A binder for this site on Peptidase E from Bacillales had to satisfy backbone hydrogen-bonding groups along the target's strands, cover the nonpolar side chains around them, and fit against a rim of acidic and basic residues. The starting design was a 64-residue minibinder.

Target sequence: MESFVLEKDILYVGGGNTKNLLALWKEWGLDSILRKAWEEGVILAGLSAGAICWFEQGVTDSYGDGLEPINCLGFLKGSNCPHYDGETERRPAYHKLMETNKLHSGIALDDGVAIHYKEKEIHKIVSSRPNAKAYSVSLEKGITERELHAEYLGSE

Starting binder: RRRRPFPRPGDRSAHVEEDDRVRQILIFSGPVTIEPPDEDDIVTIRLDPNDGNPVLRIRLLPRR

The predicted pose of the binder on its target:
Amino acid sequence: MESFVLEKDILYVGGGNTKNLLALWKEWGLDSILRKAWEEGVILAGLSAGAICWFEQGVTDSYGDGLEPINCLGFLKGSNCPHYDGETERRPAYHKLMETNKLHSGIALDDGVAIHYKEKEIHKIVSSRPNAKAYSVSLEKGITERELHAEYLGSE
Amino acid sequence: RRRRPFPRPGDRSAHVEEDDRVRQILIFSGPVTIEPPDEDDIVTIRLDPNDGNPVLRIRLLPRR
């Protein structure tokens, strides 16, 4: 398993149940193998559940009763909330979890947004939709959302 | 000695990266298509399932 993973150029993790993904990875030691792969220059990539898993925390529906926080692999600092404009409950839940100190500050992204991290820092944000955005979301005296510029890659 | 330029012929919009072997993570909040590396070691990620033009391309370093 380890040598198979380490010889890849890109590892893509699709959507699914985040709780189940992380539990399975931990049982088989894949979490350690993925960290080694990333540190050796294998590009990690993910959508939805496969996006939040790289952060310290994420917003998940994996527990079957609404949106809940989940602790993840912690390769990237903070929390992550995808589908920010695509699922009506995501934004309010992210704010509430952060306001009640159940999630760290983090990065939210609308559908169609892609974020490229290099060395744990945002390198580039692009989108396939002209009005899609990413946000830095933090708790100061209340929730503050700071729009992060996404370069739209389509035509107007 | 010469590689094909970016964007490729037919691309409407593209963001192109060279893989420089730093630690990298790409996150997406919508469905994408990832095509395997082509003959120039370029991975193509199509960012819109309904429009083939918005692409992210990564030129891989030769693997050792």

Binder residues 24 to 29 formed a central strand that paired with target L44 to S48 on one side and V113 to Y117 on the other. Each step applied one or more swaps to the baseline, the best design up to that point. All structures and outcomes were computed by a model, with none measured in an experiment.

## Step 1: L26A, I34L, R63V, R64G

The predicted interaction between the target and the L26A/I34L/R63V/R64G variant suffered. Binder L26 had rested against target I43, A45 and H116, whereas alanine kept only the backbone hydrogen bonds. L34 added target I10 to its contact with Y12, and the tail positions had little contact in either form. Lost packing at 26 was a plausible cause, though binder H15 also lost contacts. The baseline stood.

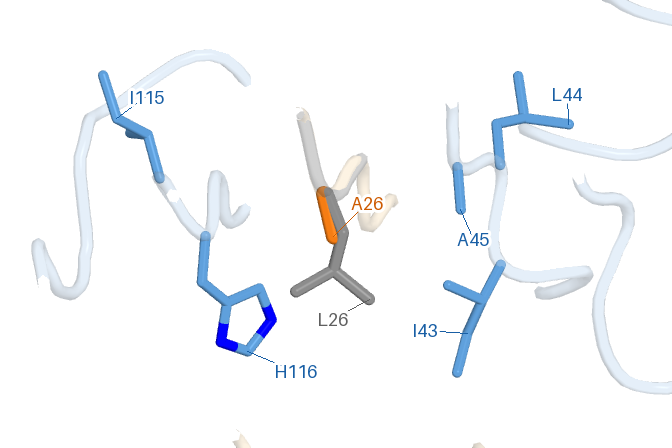
L26A near target I43, A45 and H116, with the old side chain gray, the new one orange and target residues blue. The close-ups each come from a single predicted structure, whose polar contacts are dashed; the discussion ignores those that don't recur across predictions.

## Step 2: V43I, P54A

Seemingly, the V43I/P54A variant's modelled affinity was higher than the baseline's. Binder position 43 still touched target I10, while A54 kept target L153 but left S128. Binder R12 and D51 reached target G154 and binder I34 met I10, although H15 lost its packing. Removing the proline may have let the loop resettle, but neither swap was tested alone. Both were carried forward.

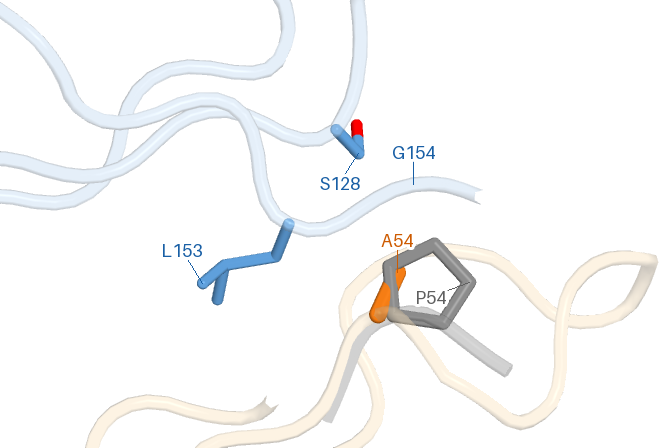
P54A beside target S128, L153 and G154.

## Step 3: I25W, L26M, F28K, A54L

Here is what I25W, L26M, F28K and A54L did together: they lowered predicted affinity sharply. The model could not place this variant reliably, leaving only the old contacts as evidence. Binder I25 had nestled among target W38, L44, W54, F75 and L76, and F28 against Y12, L47 and A114. Tryptophan may have overfilled the first pocket, and lysine would have brought charge to a largely nonpolar patch. All four swaps were dropped.

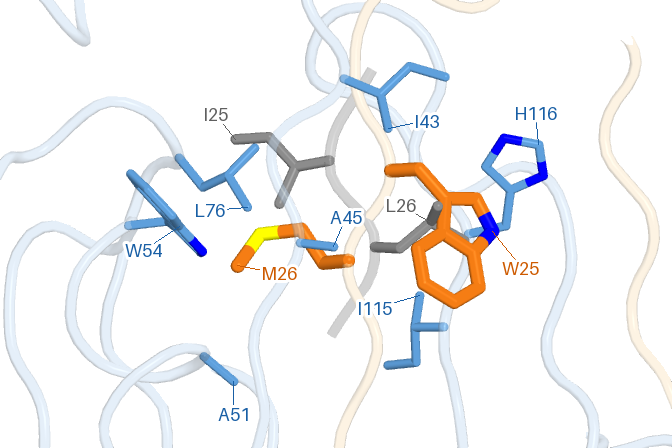
I25W and L26M with target I43, A45, W54, L76 and H116.

## Step 4: E18R

The predicted consequence of E18R was strengthened binding. The glutamate in this binder loop had made no lasting contact. Arginine formed a salt bridge with target D9, hydrogen-bonded to the backbone of K8, D9 and G41, and lay along V42 and I43. Its long reach and positive, hydrogen-donating tip likely suited this cluster of oxygen atoms. E18R joined the baseline.

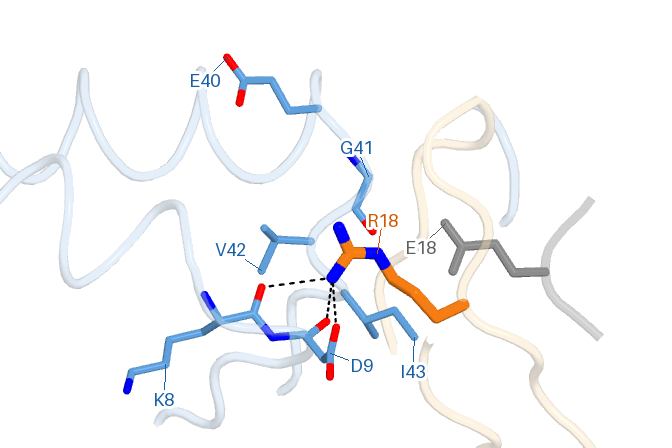
E18R with target K8, D9, G41, V42 and I43.

## Step 5: R23Y

Per the model, R23Y probably lowered affinity for the target. Tyrosine retained the packing against target W38, E39 and E119 and the backbone bonds to E119, but gave up the salt bridge. Binder R18 also lost its bond to the backbone of target D9. The rigid ring may have fitted awkwardly, though the contacts did not settle the cause. R23 stayed.

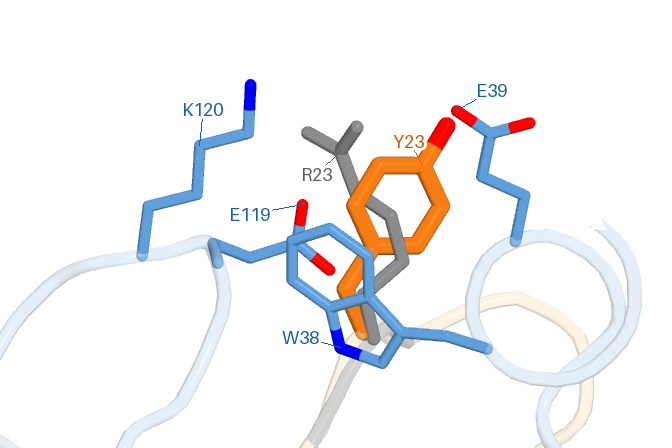
R23Y beside target W38, E39, E119 and K120.

## Step 6: G30F, A54H

The computed interaction between the target and the G30F/A54H variant suffered badly. Yet both side chains gained contacts: F30 met target G112 and V113, and H54 extended from S128 to Y152, L153 and G154. Meanwhile, binder R18 lost its bonds to the backbone of target K8 and D9. Replacing a flexible glycine just after the central strand may have strained the fit, but its effect could not be separated from that of A54H. Neither was kept.

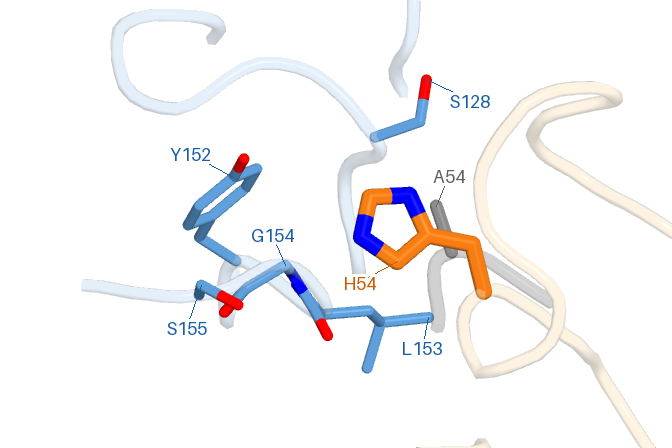
A54H with target S128, Y152, L153 and G154.

## Step 7: D51H

The D51H variant's predicted affinity seemed about the same as the baseline's. Binder D51 had touched target G154 and hydrogen-bonded to S155, while histidine made no stable contact. Those bonds, near the end of the target chain, were presumably worth little. The baseline kept D51.

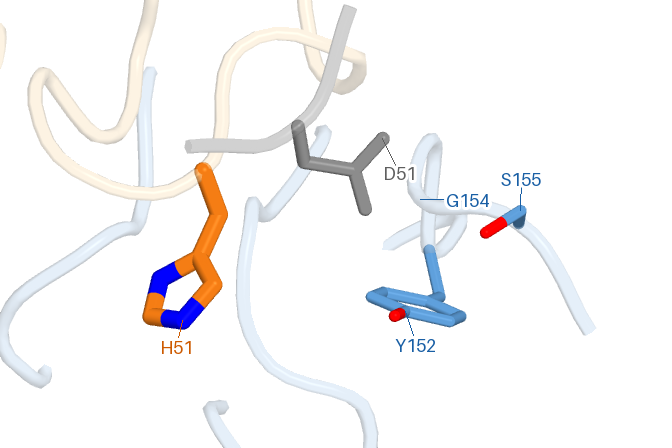
D51H near target Y152, G154 and S155.

## Step 8: D20P, R23I

Together, D20P and R23I kept this binder's predicted affinity essentially unchanged. Position 20 only grazed the target before and after. I23 lost the salt bridge to target E119, but held the backbone pairing and the packing on W38, E39 and E119, and added K120. That packing, with relief from the repulsion between arginine and K120, may have offset the loss. The pair was not adopted.

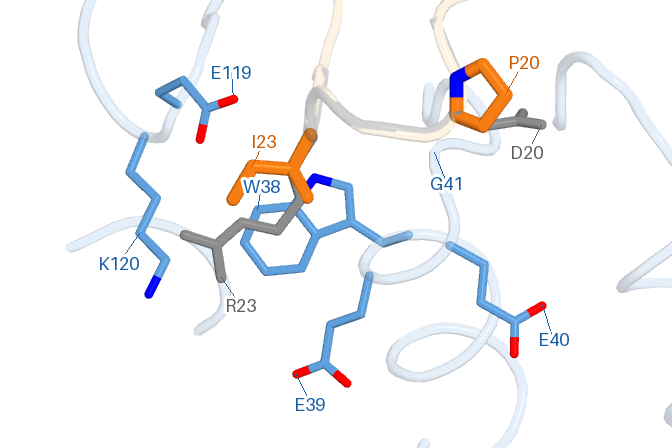
R23I and D20P with target W38, E39, E40, E119 and K120.

## Step 9: I27F

The modelled consequence of I27F was preserved binding. Phenylalanine occupied the same pocket of target A51, F55, L109, I115 and Y117 and kept the backbone bond to I115. The pocket apparently accepted a larger nonpolar group, although binder L26 slipped off target I43 and A45. I27 remained.

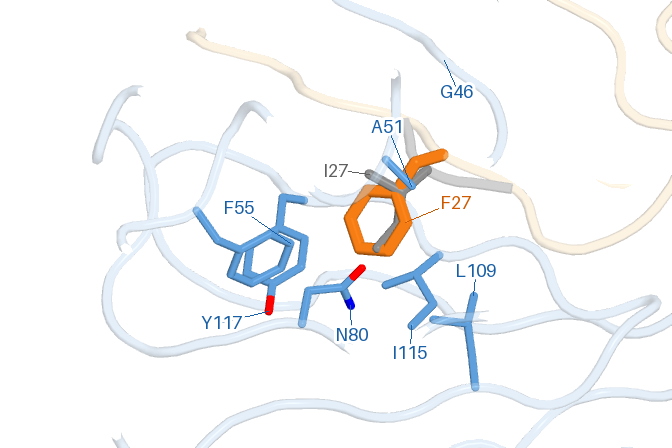
I27F among target A51, F55, L109, I115 and Y117.

## Step 10: V22I, L47F

According to the model, V22I with L47F probably lowered affinity. Binder position 22 kept its contacts with target K118 and E119. F47 traded packing on target A114 and a hydrogen bond to S128 for packing on V126, S127, S128 and L153, while binder F28 lost target Y12. This rearrangement made the ring the likelier cause, without proving it. Both swaps were discarded.

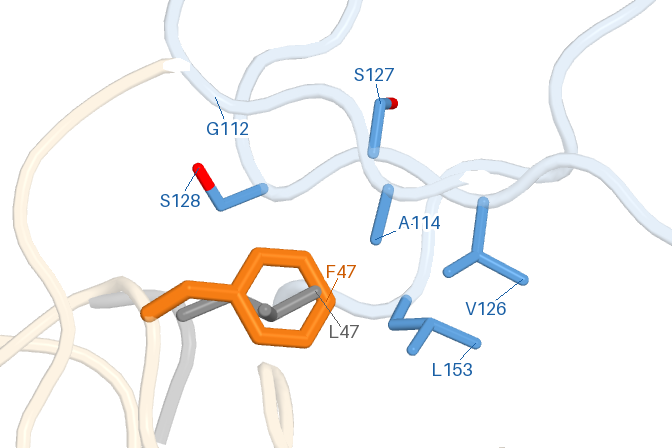
L47F with target A114, V126, S127, S128 and L153.

## Step 11: R18D, R63P

The predicted interaction between the target and the R18D/R63P variant suffered heavily. Aspartate lost the entire network that binder R18 had made with target K8, D9 and G41 to I43. Short and negative, it probably could not reach the site and would be repelled by D9. Binder R63 had merely brushed D9, suggesting that position 18 mattered more. The baseline held.

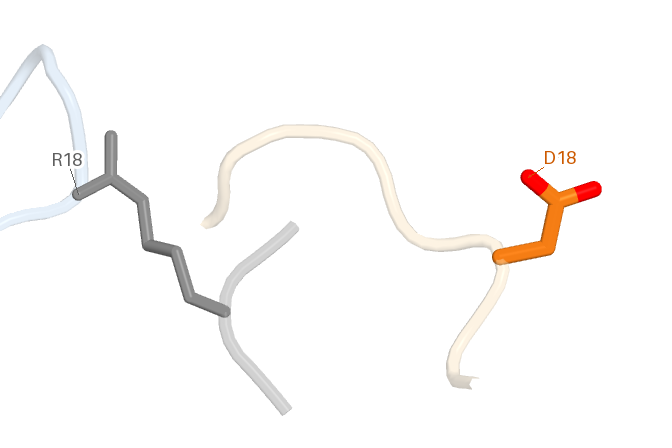
R18D, with the old binder laid onto the new pose and no target residue near enough to draw.

## Step 12: D51L

Seemingly, the D51L variant's computed affinity matched the baseline's. Leucine gave up the hydrogen bonds to target S155 and only skimmed S128, Y152 and G154. As with histidine, the aspartate's contacts appeared dispensable. The swap was not retained.

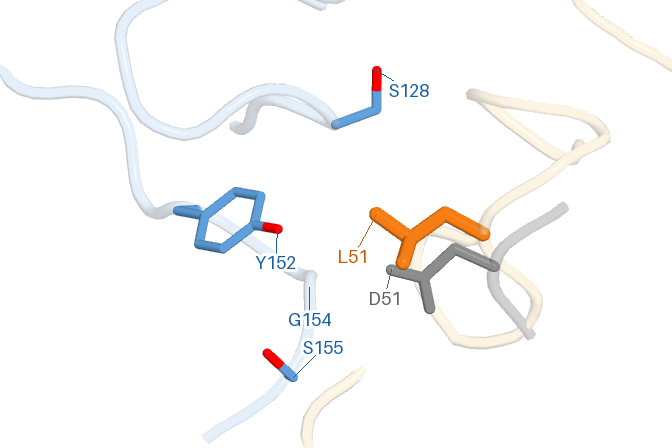
D51L near target S128, Y152, G154 and S155.

## Step 13: D20P, I43V, G52P, V55A

Here is what D20P, I43V, G52P and V55A did to this binder: they raised predicted affinity. None of these positions had more than marginal contact before or after, and the only gain was binder L47 against target S127. Prolines can stiffen loops, which may have helped, but the contacts offered little explanation. All four entered the baseline, returning position 43 to valine.

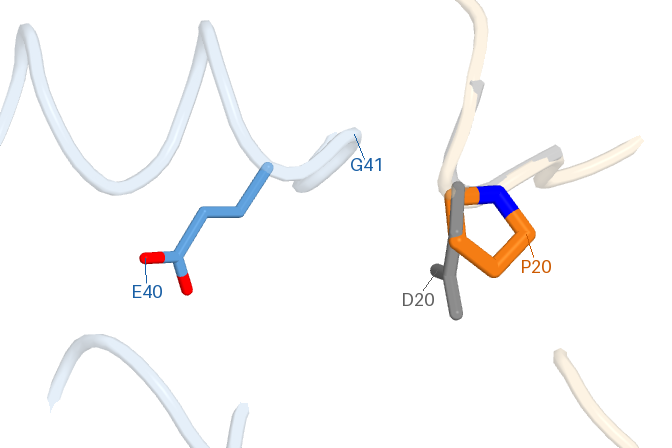
D20P near target E40 and G41.

## Step 14: R23I

The expected consequence of R23I was preserved binding. Isoleucine again lay against target W38, E39, E119 and K120 and kept the backbone bonds to E119. Made alone, this swap indicated that the salt bridge was not required. The baseline kept arginine.

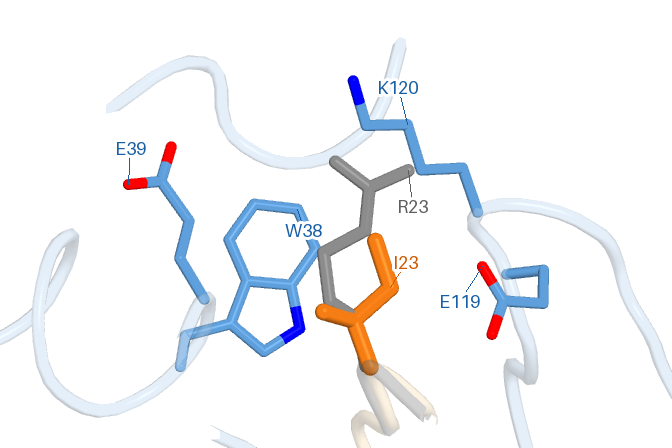
R23I beside target W38, E39, E119 and K120.

## Step 15: V22M, R23L

Per the model, V22M with R23L probably did not alter affinity. Binder M22 added target E119 to the existing contact with K118. L23 behaved like isoleucine, exchanging the salt bridge for packing on target K120, so an aliphatic side chain again seemed sufficient. Neither swap was carried forward.

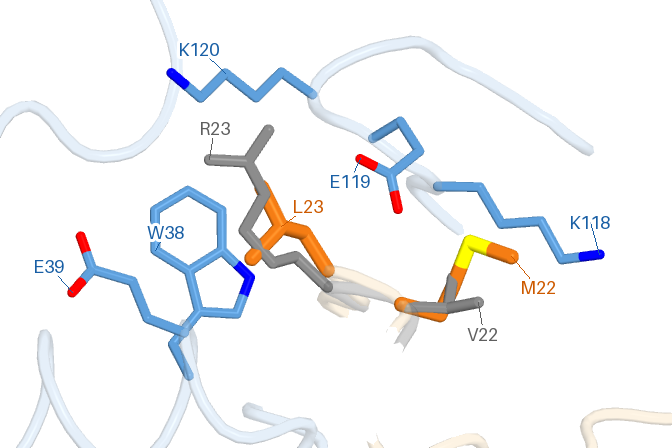
R23L and V22M with target W38, E39, K118, E119 and K120.

## Step 16: R18L, I27G

The modelled interaction between the target and the R18L/I27G variant suffered severely. No trustworthy bound structure emerged. Leucine could not supply arginine's salt bridge or hydrogen bonds around target D9. Glycine would have emptied the pocket lined by target F55, L109 and I115, and might have loosened the strand. Either loss could have contributed, and both swaps were rejected.

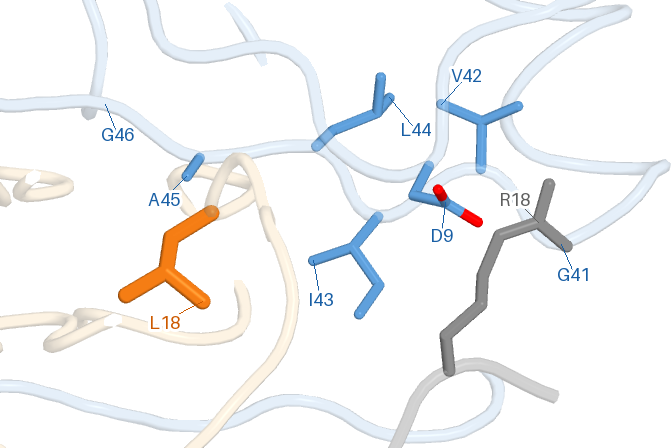
R18L, with the variant laid onto the earlier design's pose, near target D9, G41, V42 and I43.

## What the predictions favored

The best design came from step 13 and was predicted to bind far better than the start. It differed by E18R, D20P, G52P, P54A and V55A.

Final binder: RRRRPFPRPGDRSAHVERDPRVRQILIFSGPVTIEPPDEDDIVTIRLDPNDPNAALRIRLLPRR

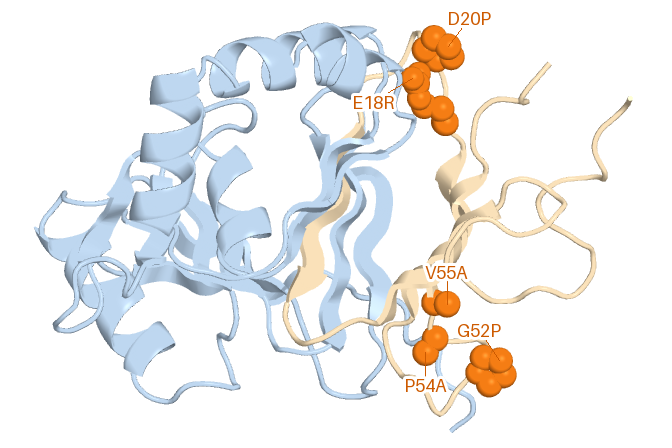
The final complex, with the target pale blue, the binder pale orange and side chains that differ from the start as orange spheres.

The predictions favored a binder strand at 24 to 29, paired with the target along both edges. Nonpolar I25, L26, I27 and F28 covered the hydrophobic surfaces, with phenylalanine also tolerated at 27, while Q24 and S29 hydrogen-bonded at the ends. Outside the strand, the clearest preference was arginine at 18, reaching target D9 and the nearby backbone.

Binder position 23 accepted arginine, isoleucine or leucine but fared worse with tyrosine, and 51 accepted each residue tried. The prolines at 20 and 52 and alanines at 54 and 55 were favored only as parts of combined swaps. The model disfavored variants that removed R18, shrank 26 or 27, put tryptophan at 25 and lysine at 28, or placed rings at 30, 47 or 54, although each of these changes was tested only alongside others.